Reading the interface of a helical minibinder

The target is a nuclear transport factor 2 family protein from Sneathiella, or possibly one domain of it.

Target sequence: MENDQSKELIEGILGNIIEGKIEHVLPFLAEDVEVHICLGNQLYTDSFTATFMGHKGAMNFVTLHHHFLDLLKVIPTDFHQELNKVIVRGYLECRLTISGEKWISNWMQIWTFEGDQIRKIRMFSDFKQRATSKAPQTTRRLSSHISH

Starting binder: DEEELIYLIVNAFGPTAESPEEIEELFEENRERVDAIAEILKNDPEALRYFLGFVLYLKENRED

Folding the sequences together gives this model.
């Protein structure tokens, strides 16, 4: 029915988040939006969770990630809409900005709409290090501490 | 304390930094980025909690 509109909206928001452009996202967020983060396994296994509240919380989350991680790819691969929720699954690649280490994750997000606004986003990520993520330009260390 | 927070942020990235001098170099190369992170962390307890949790997650899941 309206899967194409929700898909395009979510893809656009994810694109702006990747680029750190939270101001282009805020008009779509409810003032009391909740952004829930779960690191670790899927829905039932948490190594850690956090919740960012409101526009200020959403801005803090996106800004923190923009400075901490380069999101090299955020690729949604599946969208499923059920009533006021859209479940998005995908793949990401990122780089820790200061060290250059590369990490990947399959991810899932549950977007909850209230009317035309996003009320909640639950994000699940299970990061794994890429085998070839050694930082390039640390001078003398590369030869003495290469263990893999 | 802001200096402690800066140290924490740089160390979170830095299995490659083994000395105070190398930590200082990383901070100076990334000053704006580290300062921006620190500002968020000191003003948002959930951001600090998330950052510490993510750093711990990376440490536990880093291949080495």
């Amino acid at each position: 029915m309206e899967n194409d509109q929700s898909k395009e909206l979510i893809e656009g928001i994810l694109g702006n988040i990747i680029e750190g452009k939270i101001e282009h996202v805020l008009p779509f967020l409810a003032e009391d939006v909740e952004v829930h983060i779960c690191l670790g396994n899927q829905l039932y296994t948490d190594s850690f969770t956090a919740t960012f509240m409101g526009h200020k919380g959403a801005m803090n989350f996106v800004t923190l990630h923009h400075h901490f991680l380069d999101l090299l790819k955020v690729i949604p691969t599946d969208f499923h809409q059920e009533l006021n929720k859209v479940i998005v699954r995908g793949y990401l690649e990122c780089r820790l900005t200061i060290s250059g280490e590369k990490w990947i994750s399959n991810w899932m997000q549950i977007w909850t709409f209230e009317g035309d606004q996003i009320r909640k986003i639950r994000m699940f990520s299970d990061f794994k290090q890429r085998a070839t993520s050694k930082a390039p330009q640390t001078t003398r260390r590369l030869s003495s501490h290469i263990s893999h | 304390d802001e200096e402690e927070l800066i140290y924490l942020i740089v160390n979170a990235f830095g299995p490659t930094a083994e000395s105070p001098e190398e930590i200082e170099e990383l901070f100076e190369e990334n000053r704006e980025r580290v300062d921006a992170i620190a500002e968020i962390l000191k003003n948002d307890p959930e951001a600090l909690r998330y950052f510490l949790g993510f750093v711990l997650y990376l440490k536990e899941n880093r291949e080495d």

The binder has 64 residues and three helices. Its third helix lays Tyr50, Phe51, Phe54, Tyr57 and Leu58 along a largely hydrophobic target surface that includes Leu39, Phe52, Phe68, Trp103 and Phe127. Its second helix rests against the target helix bearing Leu64 and His67, while its first contributes Phe13.

All structures and outcomes here are model predictions, untested by experiment. Every edit is to the binder, and each variant is built on and compared with the template, the best design so far.

What happens with Phe13 to Leu, Asn30 to His, Arg33 to Lys and Asp64 to Gln? The calculation shows no clear preference, so the template stays. Leucine gives up the target's Leu96 but still touches its Phe68 and Ile98, and lysine lets go of its His67. Added backbone bonding to target Ser99 may offset these losses.

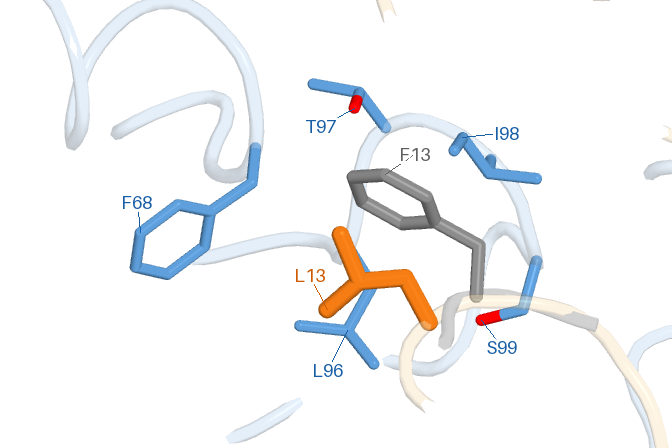
Phe13 to Leu near target Phe68, Leu96 and Ile98, with the old side chain gray, the new one orange and target residues blue. Dashes in these pictures mark polar contacts in a single prediction; a bond that most other predictions lack is treated as absent in the text.

How do Ala17 to Gly, Leu41 to Val, Arg49 to Glu and Leu58 to Ala fare? They are predicted to impair binding greatly. Valine hardly reaches target Leu64, alanine loses target Leu96, and glutamate lacks arginine's hydrogen bond to the backbone of target Thr49. The shorter side chains probably leave gaps.

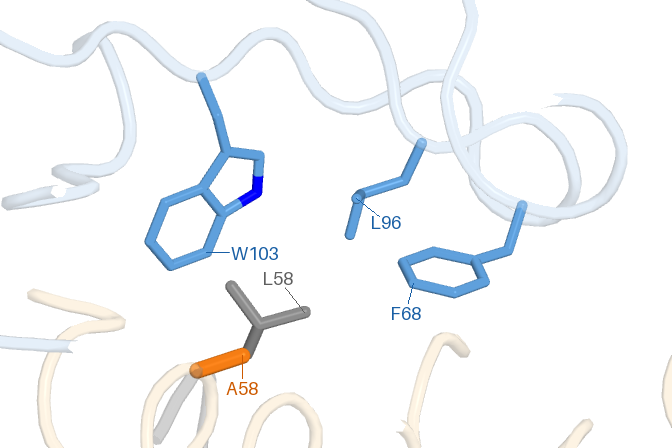
Leu58 to Ala near target Phe68, Leu96 and Trp103.

What about Pro15 to Phe, Ala47 to Tyr, Tyr50 to Leu and Phe51 to Asn? This variant is strongly disfavored by the calculation, which finds no reliable placement for it. Tyr50 normally fills a pocket lined by the target's Ile37, Phe52, Phe61 and Leu64, hydrogen bonding to its His65. Leucine offers neither that reach nor a hydroxyl, and polar asparagine seems a poor partner for target Phe68.

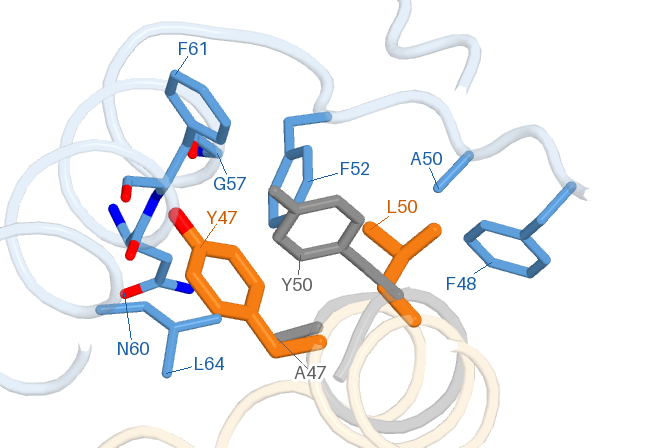
Tyr50 to Leu and Ala47 to Tyr, laid onto the template's pose near target Phe52, Phe61 and Leu64.

Where do Glu46 to Tyr, Phe51 to Ala, Phe54 to Leu and Arg62 to Gly lead? The modelled interface deteriorates sharply, leaving the pose uncertain. Two rings that meet target Phe68 disappear together, as does the arginine that forms a salt bridge with target Glu101. Any of these losses could matter.

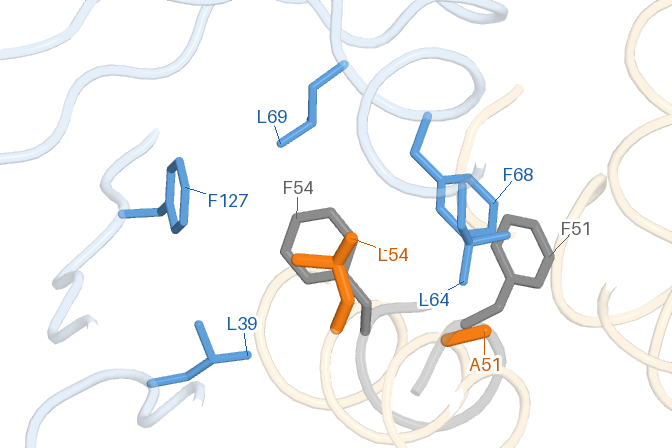
Phe54 to Leu and Phe51 to Ala near target Leu39, Phe68 and Phe127.

What follows from Glu18 to Asp, Leu41 to Tyr, Arg49 to Tyr and Phe54 to Tyr? Predicted binding is much weaker, with no dependable pose. Phe54 sits among the target's Leu39, Phe68, Leu69 and Phe127, where a hydroxyl might be costly to bury, though the other edits could equally be responsible.

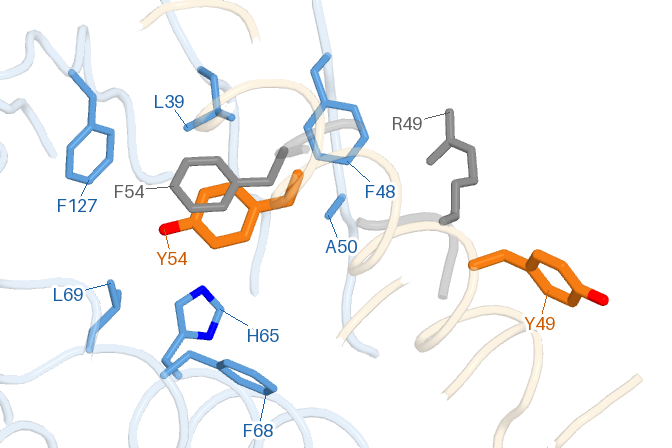
Phe54 to Tyr and Arg49 to Tyr near target Phe48, Phe68 and Phe127.

How does the binder respond to Glu22 to Arg, Arg49 to Gln, Tyr57 to His and Arg62 to Glu? It is predicted to bind more weakly. Histidine still meets target Phe127 but loses target Leu39 and Gly40. Glu62 finds a salt bridge with target Arg130, yet now lies beside the target's negative Glu101, plausibly swapping attraction for repulsion.

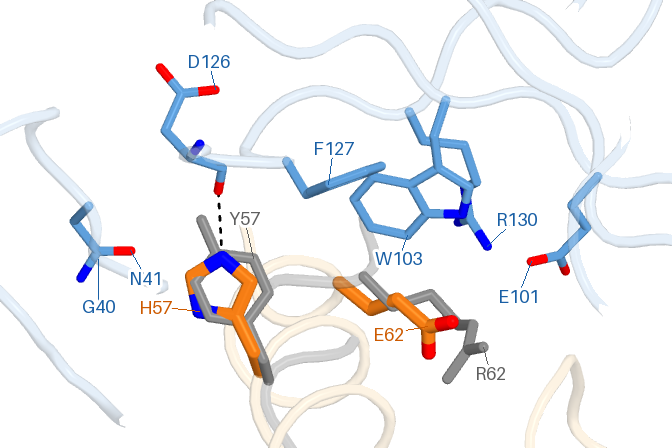
Tyr57 to His and Arg62 to Glu near target Glu101, Phe127 and Arg130.

What comes of Glu22 to Trp, Arg33 to Tyr, Tyr50 to Leu and Leu58 to Ser? The calculation heavily disfavors the combination and cannot place it with confidence. Leucine may underfill the Tyr50 pocket, while small, polar serine replaces a side chain that covers target Leu96 and Trp103.

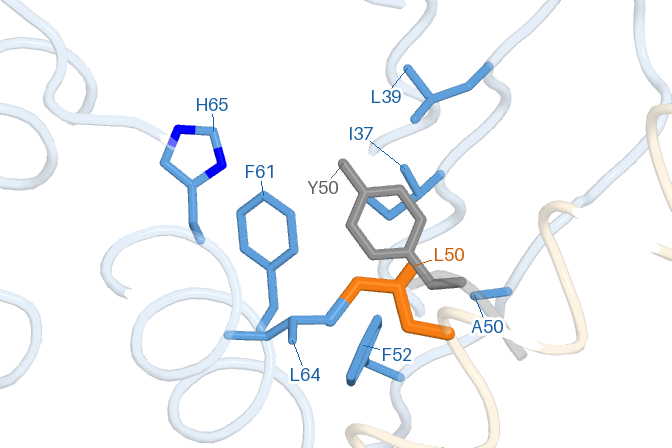
Tyr50 to Leu near target Ile37, Phe52, Phe61 and His65.

And Arg33 to Ser, Tyr50 to Phe, Phe51 to Leu and Glu63 to Tyr? The modelled interface deteriorates. Ser33 and Leu51 stay in touch with target His67 and Phe68, respectively. Phe50 remains in the pocket but loses the hydrogen bond to target His65 and several packing partners, suggesting that the ring alone does only part of tyrosine's job.

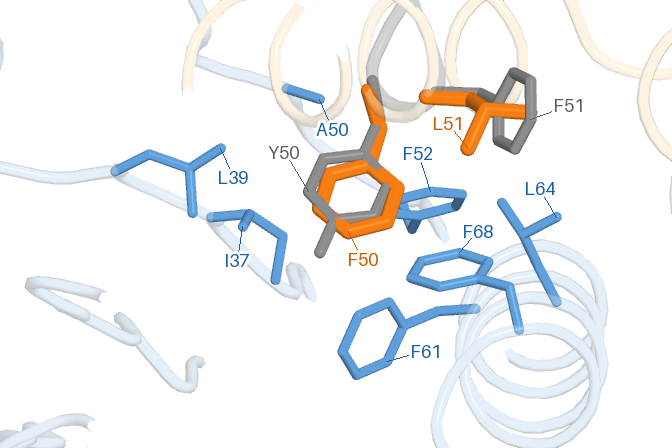
Tyr50 to Phe and Phe51 to Leu near target Phe52, Leu64 and Phe68.

What is the effect of Pro15 to Lys, Thr16 to Glu, Arg33 to Tyr and Tyr50 to Met? A large loss of binding is predicted. Flexible methionine touches much of the pocket, but not target His65, and Tyr33 lacks arginine's bond to the backbone of target His67. Hydrophobic packing may not make up for those hydrogen bonds.

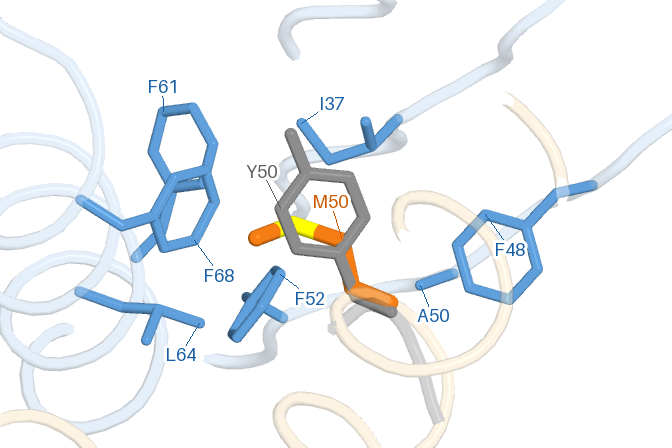
Tyr50 to Met near target Ile37, Phe52 and Phe61.

How about Glu18 to Asp, Leu41 to Lys, Phe54 to Ser and Tyr57 to Arg? These are strongly disfavored, and no trustworthy pose emerges. Charged or polar groups replace three side chains that pack on the target's Leu64, Leu39 and Phe127, probably a poor match for such oily neighbors.

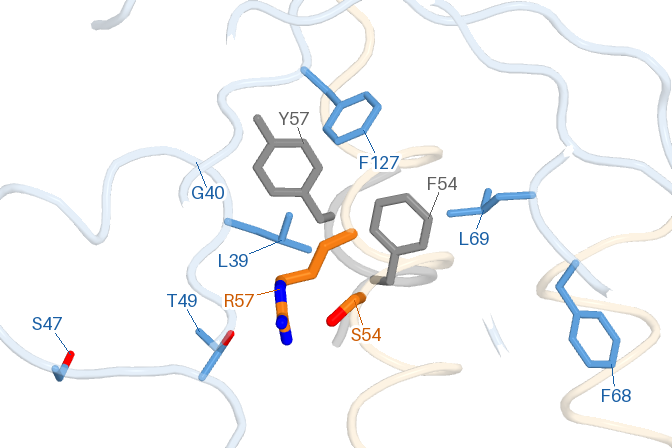
Tyr57 to Arg and Phe54 to Ser near target Leu39, Phe68 and Phe127.

What do Glu22 to Asp, Ala36 to Leu, Ala47 to Tyr and Tyr57 to Gln do? The modelled interface deteriorates markedly. Gln57 still meets target Phe127 but loses tyrosine's hydrogen bonds, forming one to the backbone of target Ser125 instead. Tyr47 leaves target Phe52 for target Leu64 and Phe68, and binder Ile37 and Ile40 shed contacts, as though the added bulk displaces the second helix.

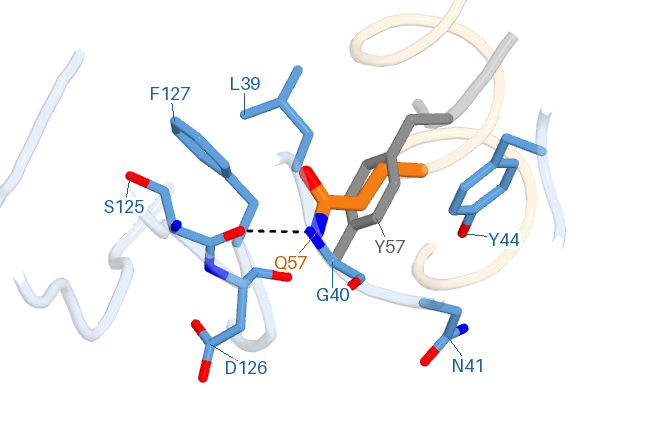
Tyr57 to Gln near target Leu39, Ser125, Asp126 and Phe127.

What results from Phe13 to Leu, Gly14 to Val, Glu18 to Lys and Arg33 to His? The variant is predicted to bind more tightly and becomes the template, with all four edits carried forward. His33 keeps the bond to the backbone of target His67 and adds one to its side chain. Leu13 retains target Phe68 and Ile98, Val14 grazes target Ile98 and Ser99, and Lys18 has no lasting contact. The extra hydrogen bond is a plausible contributor, but no edit is isolated.

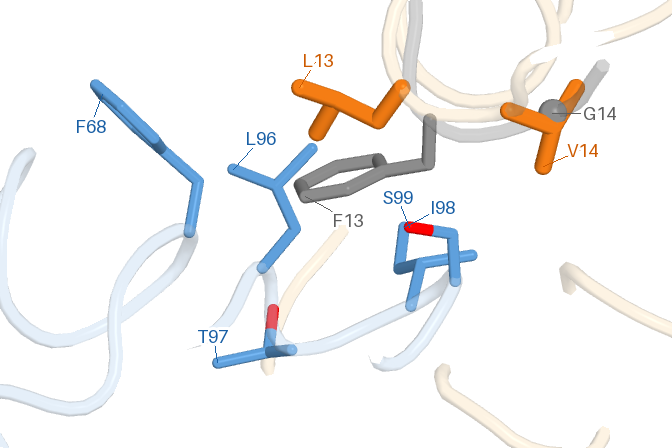
Phe13 to Leu and Gly14 to Val near target Phe68, Ile98 and Ser99.

How does this template take Leu41 to Glu, Tyr50 to Trp, Leu56 to Val and Leu58 to Ser? Predicted binding falls steeply, and the placement becomes unreliable. Tryptophan may be too large for the Tyr50 pocket, while glutamate and serine remove hydrophobic partners of target Leu64, Leu96 and Trp103.

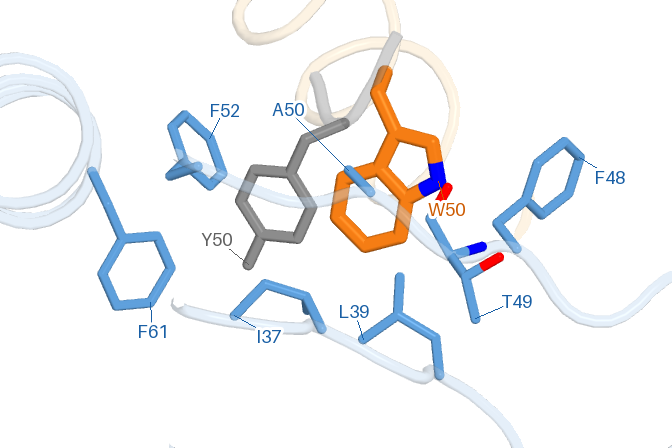
Tyr50 to Trp, laid onto the template's pose near target Ile37, Phe52 and Phe61.

What happens with Ile40 to Val, Glu46 to Arg, Phe54 to Leu and Asn61 to Val? The calculation disfavors them. Val40 no longer reaches target Leu64, Arg46 loses the bond to the backbone of target Thr51, and Leu54 gives up target Leu69 and Phe127. Thinner packing is a likely part of the explanation.

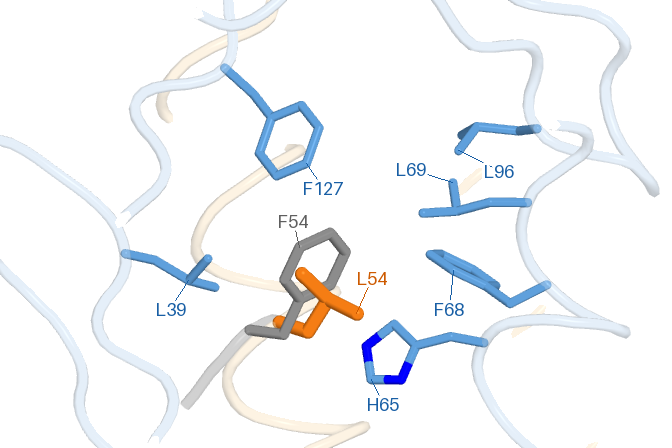
Phe54 to Leu near target Leu39, Phe68, Leu69 and Phe127.

Where do Phe27 to Tyr, Glu29 to Arg, Ala36 to Gly and Tyr57 to His take the design? The modelled interface improves, and all four edits pass into the template. His57 keeps target Leu39 and Phe127, including the bond to the latter's backbone, but loses the bond to target Asp126. Gly36 only brushes target His67, and positions 27 and 29 make no steady contact. These contacts do not explain the gain, and His57 also appears in an earlier, disfavored variant.

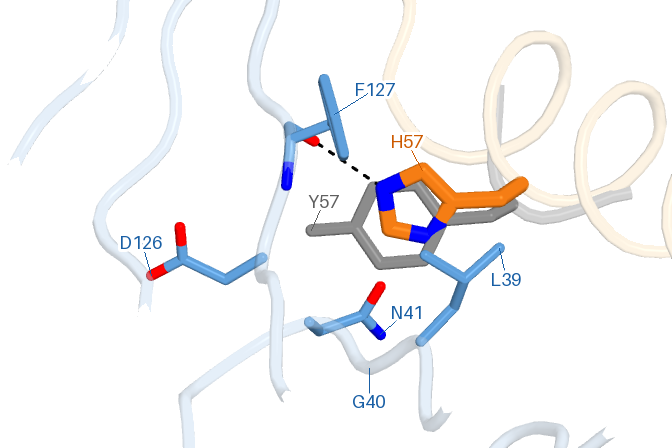
Tyr57 to His near target Leu39, Asp126 and Phe127.

What about Pro15 to Gly, Ile37 to Tyr, Ile40 to Val and Asp64 to Arg? They are predicted to impair binding severely. Both Tyr37 and Val40 lose target Leu64, although the tyrosine picks up target Ile98. Glycine drops the contact that Pro15 now makes with target Glu101 and may also loosen the loop.

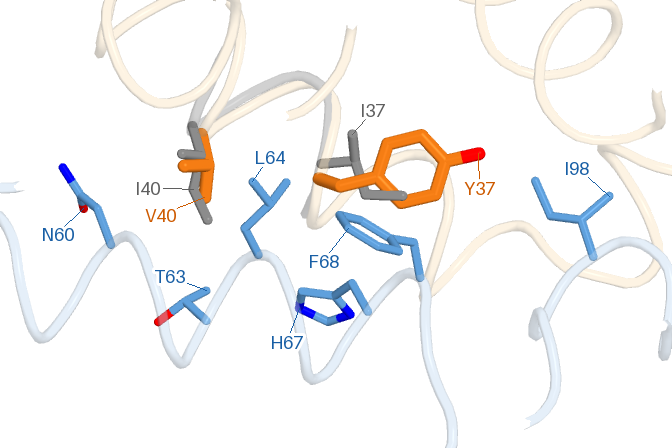
Ile37 to Tyr and Ile40 to Val near target Leu64, His67 and Ile98.

How do Pro15 to Gln, Phe54 to Thr, His57 to Arg and Arg62 to Tyr compare? This variant is predicted to bind more weakly. Thr54 retains only target Phe68, Arg57 loses the bond to the backbone of target Phe127, and Tyr62 cannot form the salt bridge with target Glu101. New contacts with target Arg130 apparently do not compensate.

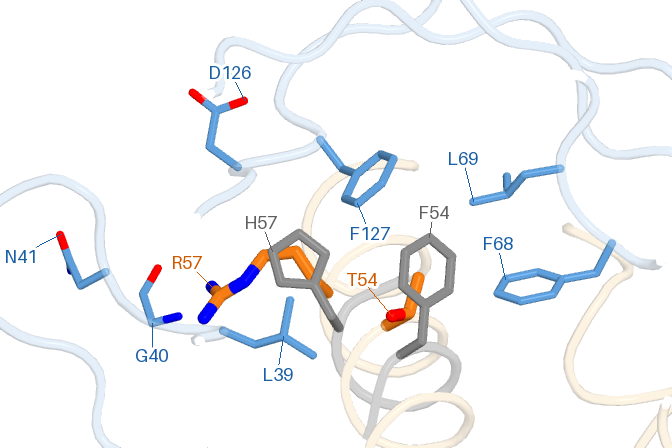
His57 to Arg and Phe54 to Thr near target Leu39, Phe68 and Phe127.

What follows from Leu13 to Glu, Phe54 to Glu, Asn61 to Glu and Asp64 to Asn? The calculation disfavors them by a wide margin. Glu13 hydrogen bonds to the target backbone from Thr97 to Ser99, but Glu54 keeps only target Leu39, and Glu61 scarcely meets target Trp103. Placing charges against hydrophobic surfaces probably costs more than the new bonds repay.

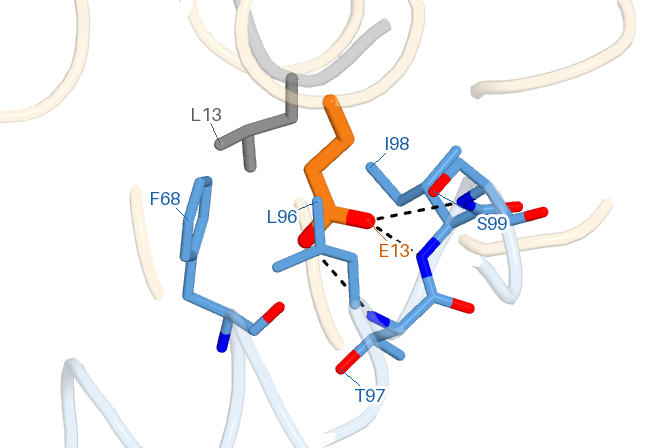
Leu13 to Glu near target Thr97, Ile98 and Ser99.

The best design is therefore the standing template, which carries Phe13 to Leu, Gly14 to Val, Glu18 to Lys, Phe27 to Tyr, Glu29 to Arg, Arg33 to His, Ala36 to Gly and Tyr57 to His. It is favored over the start, and its interface is modelled with confidence.

Final binder: DEEELIYLIVNALVPTAKSPEEIEELYERNREHVDGIAEILKNDPEALRYFLGFVLHLKENRED

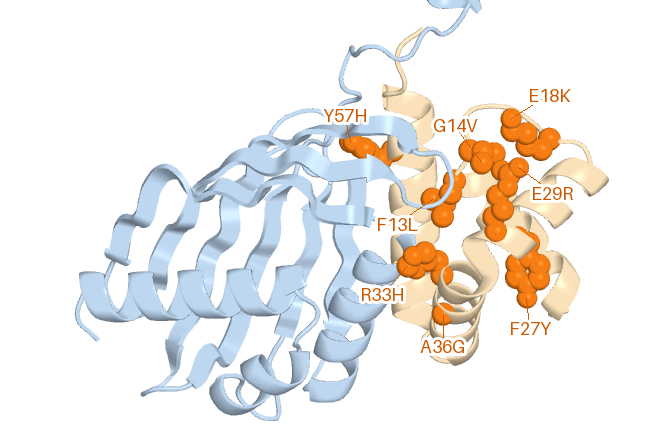
The final complex, with the target pale blue, the binder pale orange and side chains that differ from the start as orange spheres.

What does this target want from a binder? Since edits always come in groups, the answer rests on patterns. The predictions favor tyrosine at binder position 50, filling the pocket and bonding to target His65, and phenylalanines at 51 and 54 against target Phe68. They favor aliphatic Ile37, Ile40 and Leu41 around target Leu64, Leu58 against target Leu96 and Trp103, and a positive residue at 62 facing target Glu101.

There is more latitude at the margins, where the favored design has leucine at 13, a hydrogen-bonding histidine at 33 and a histidine ring at 57 against target Phe127. The predictions argue against replacing Tyr50 or Phe54, adding bulk at 47, and shrinking or charging the binder's hydrophobic contact residues.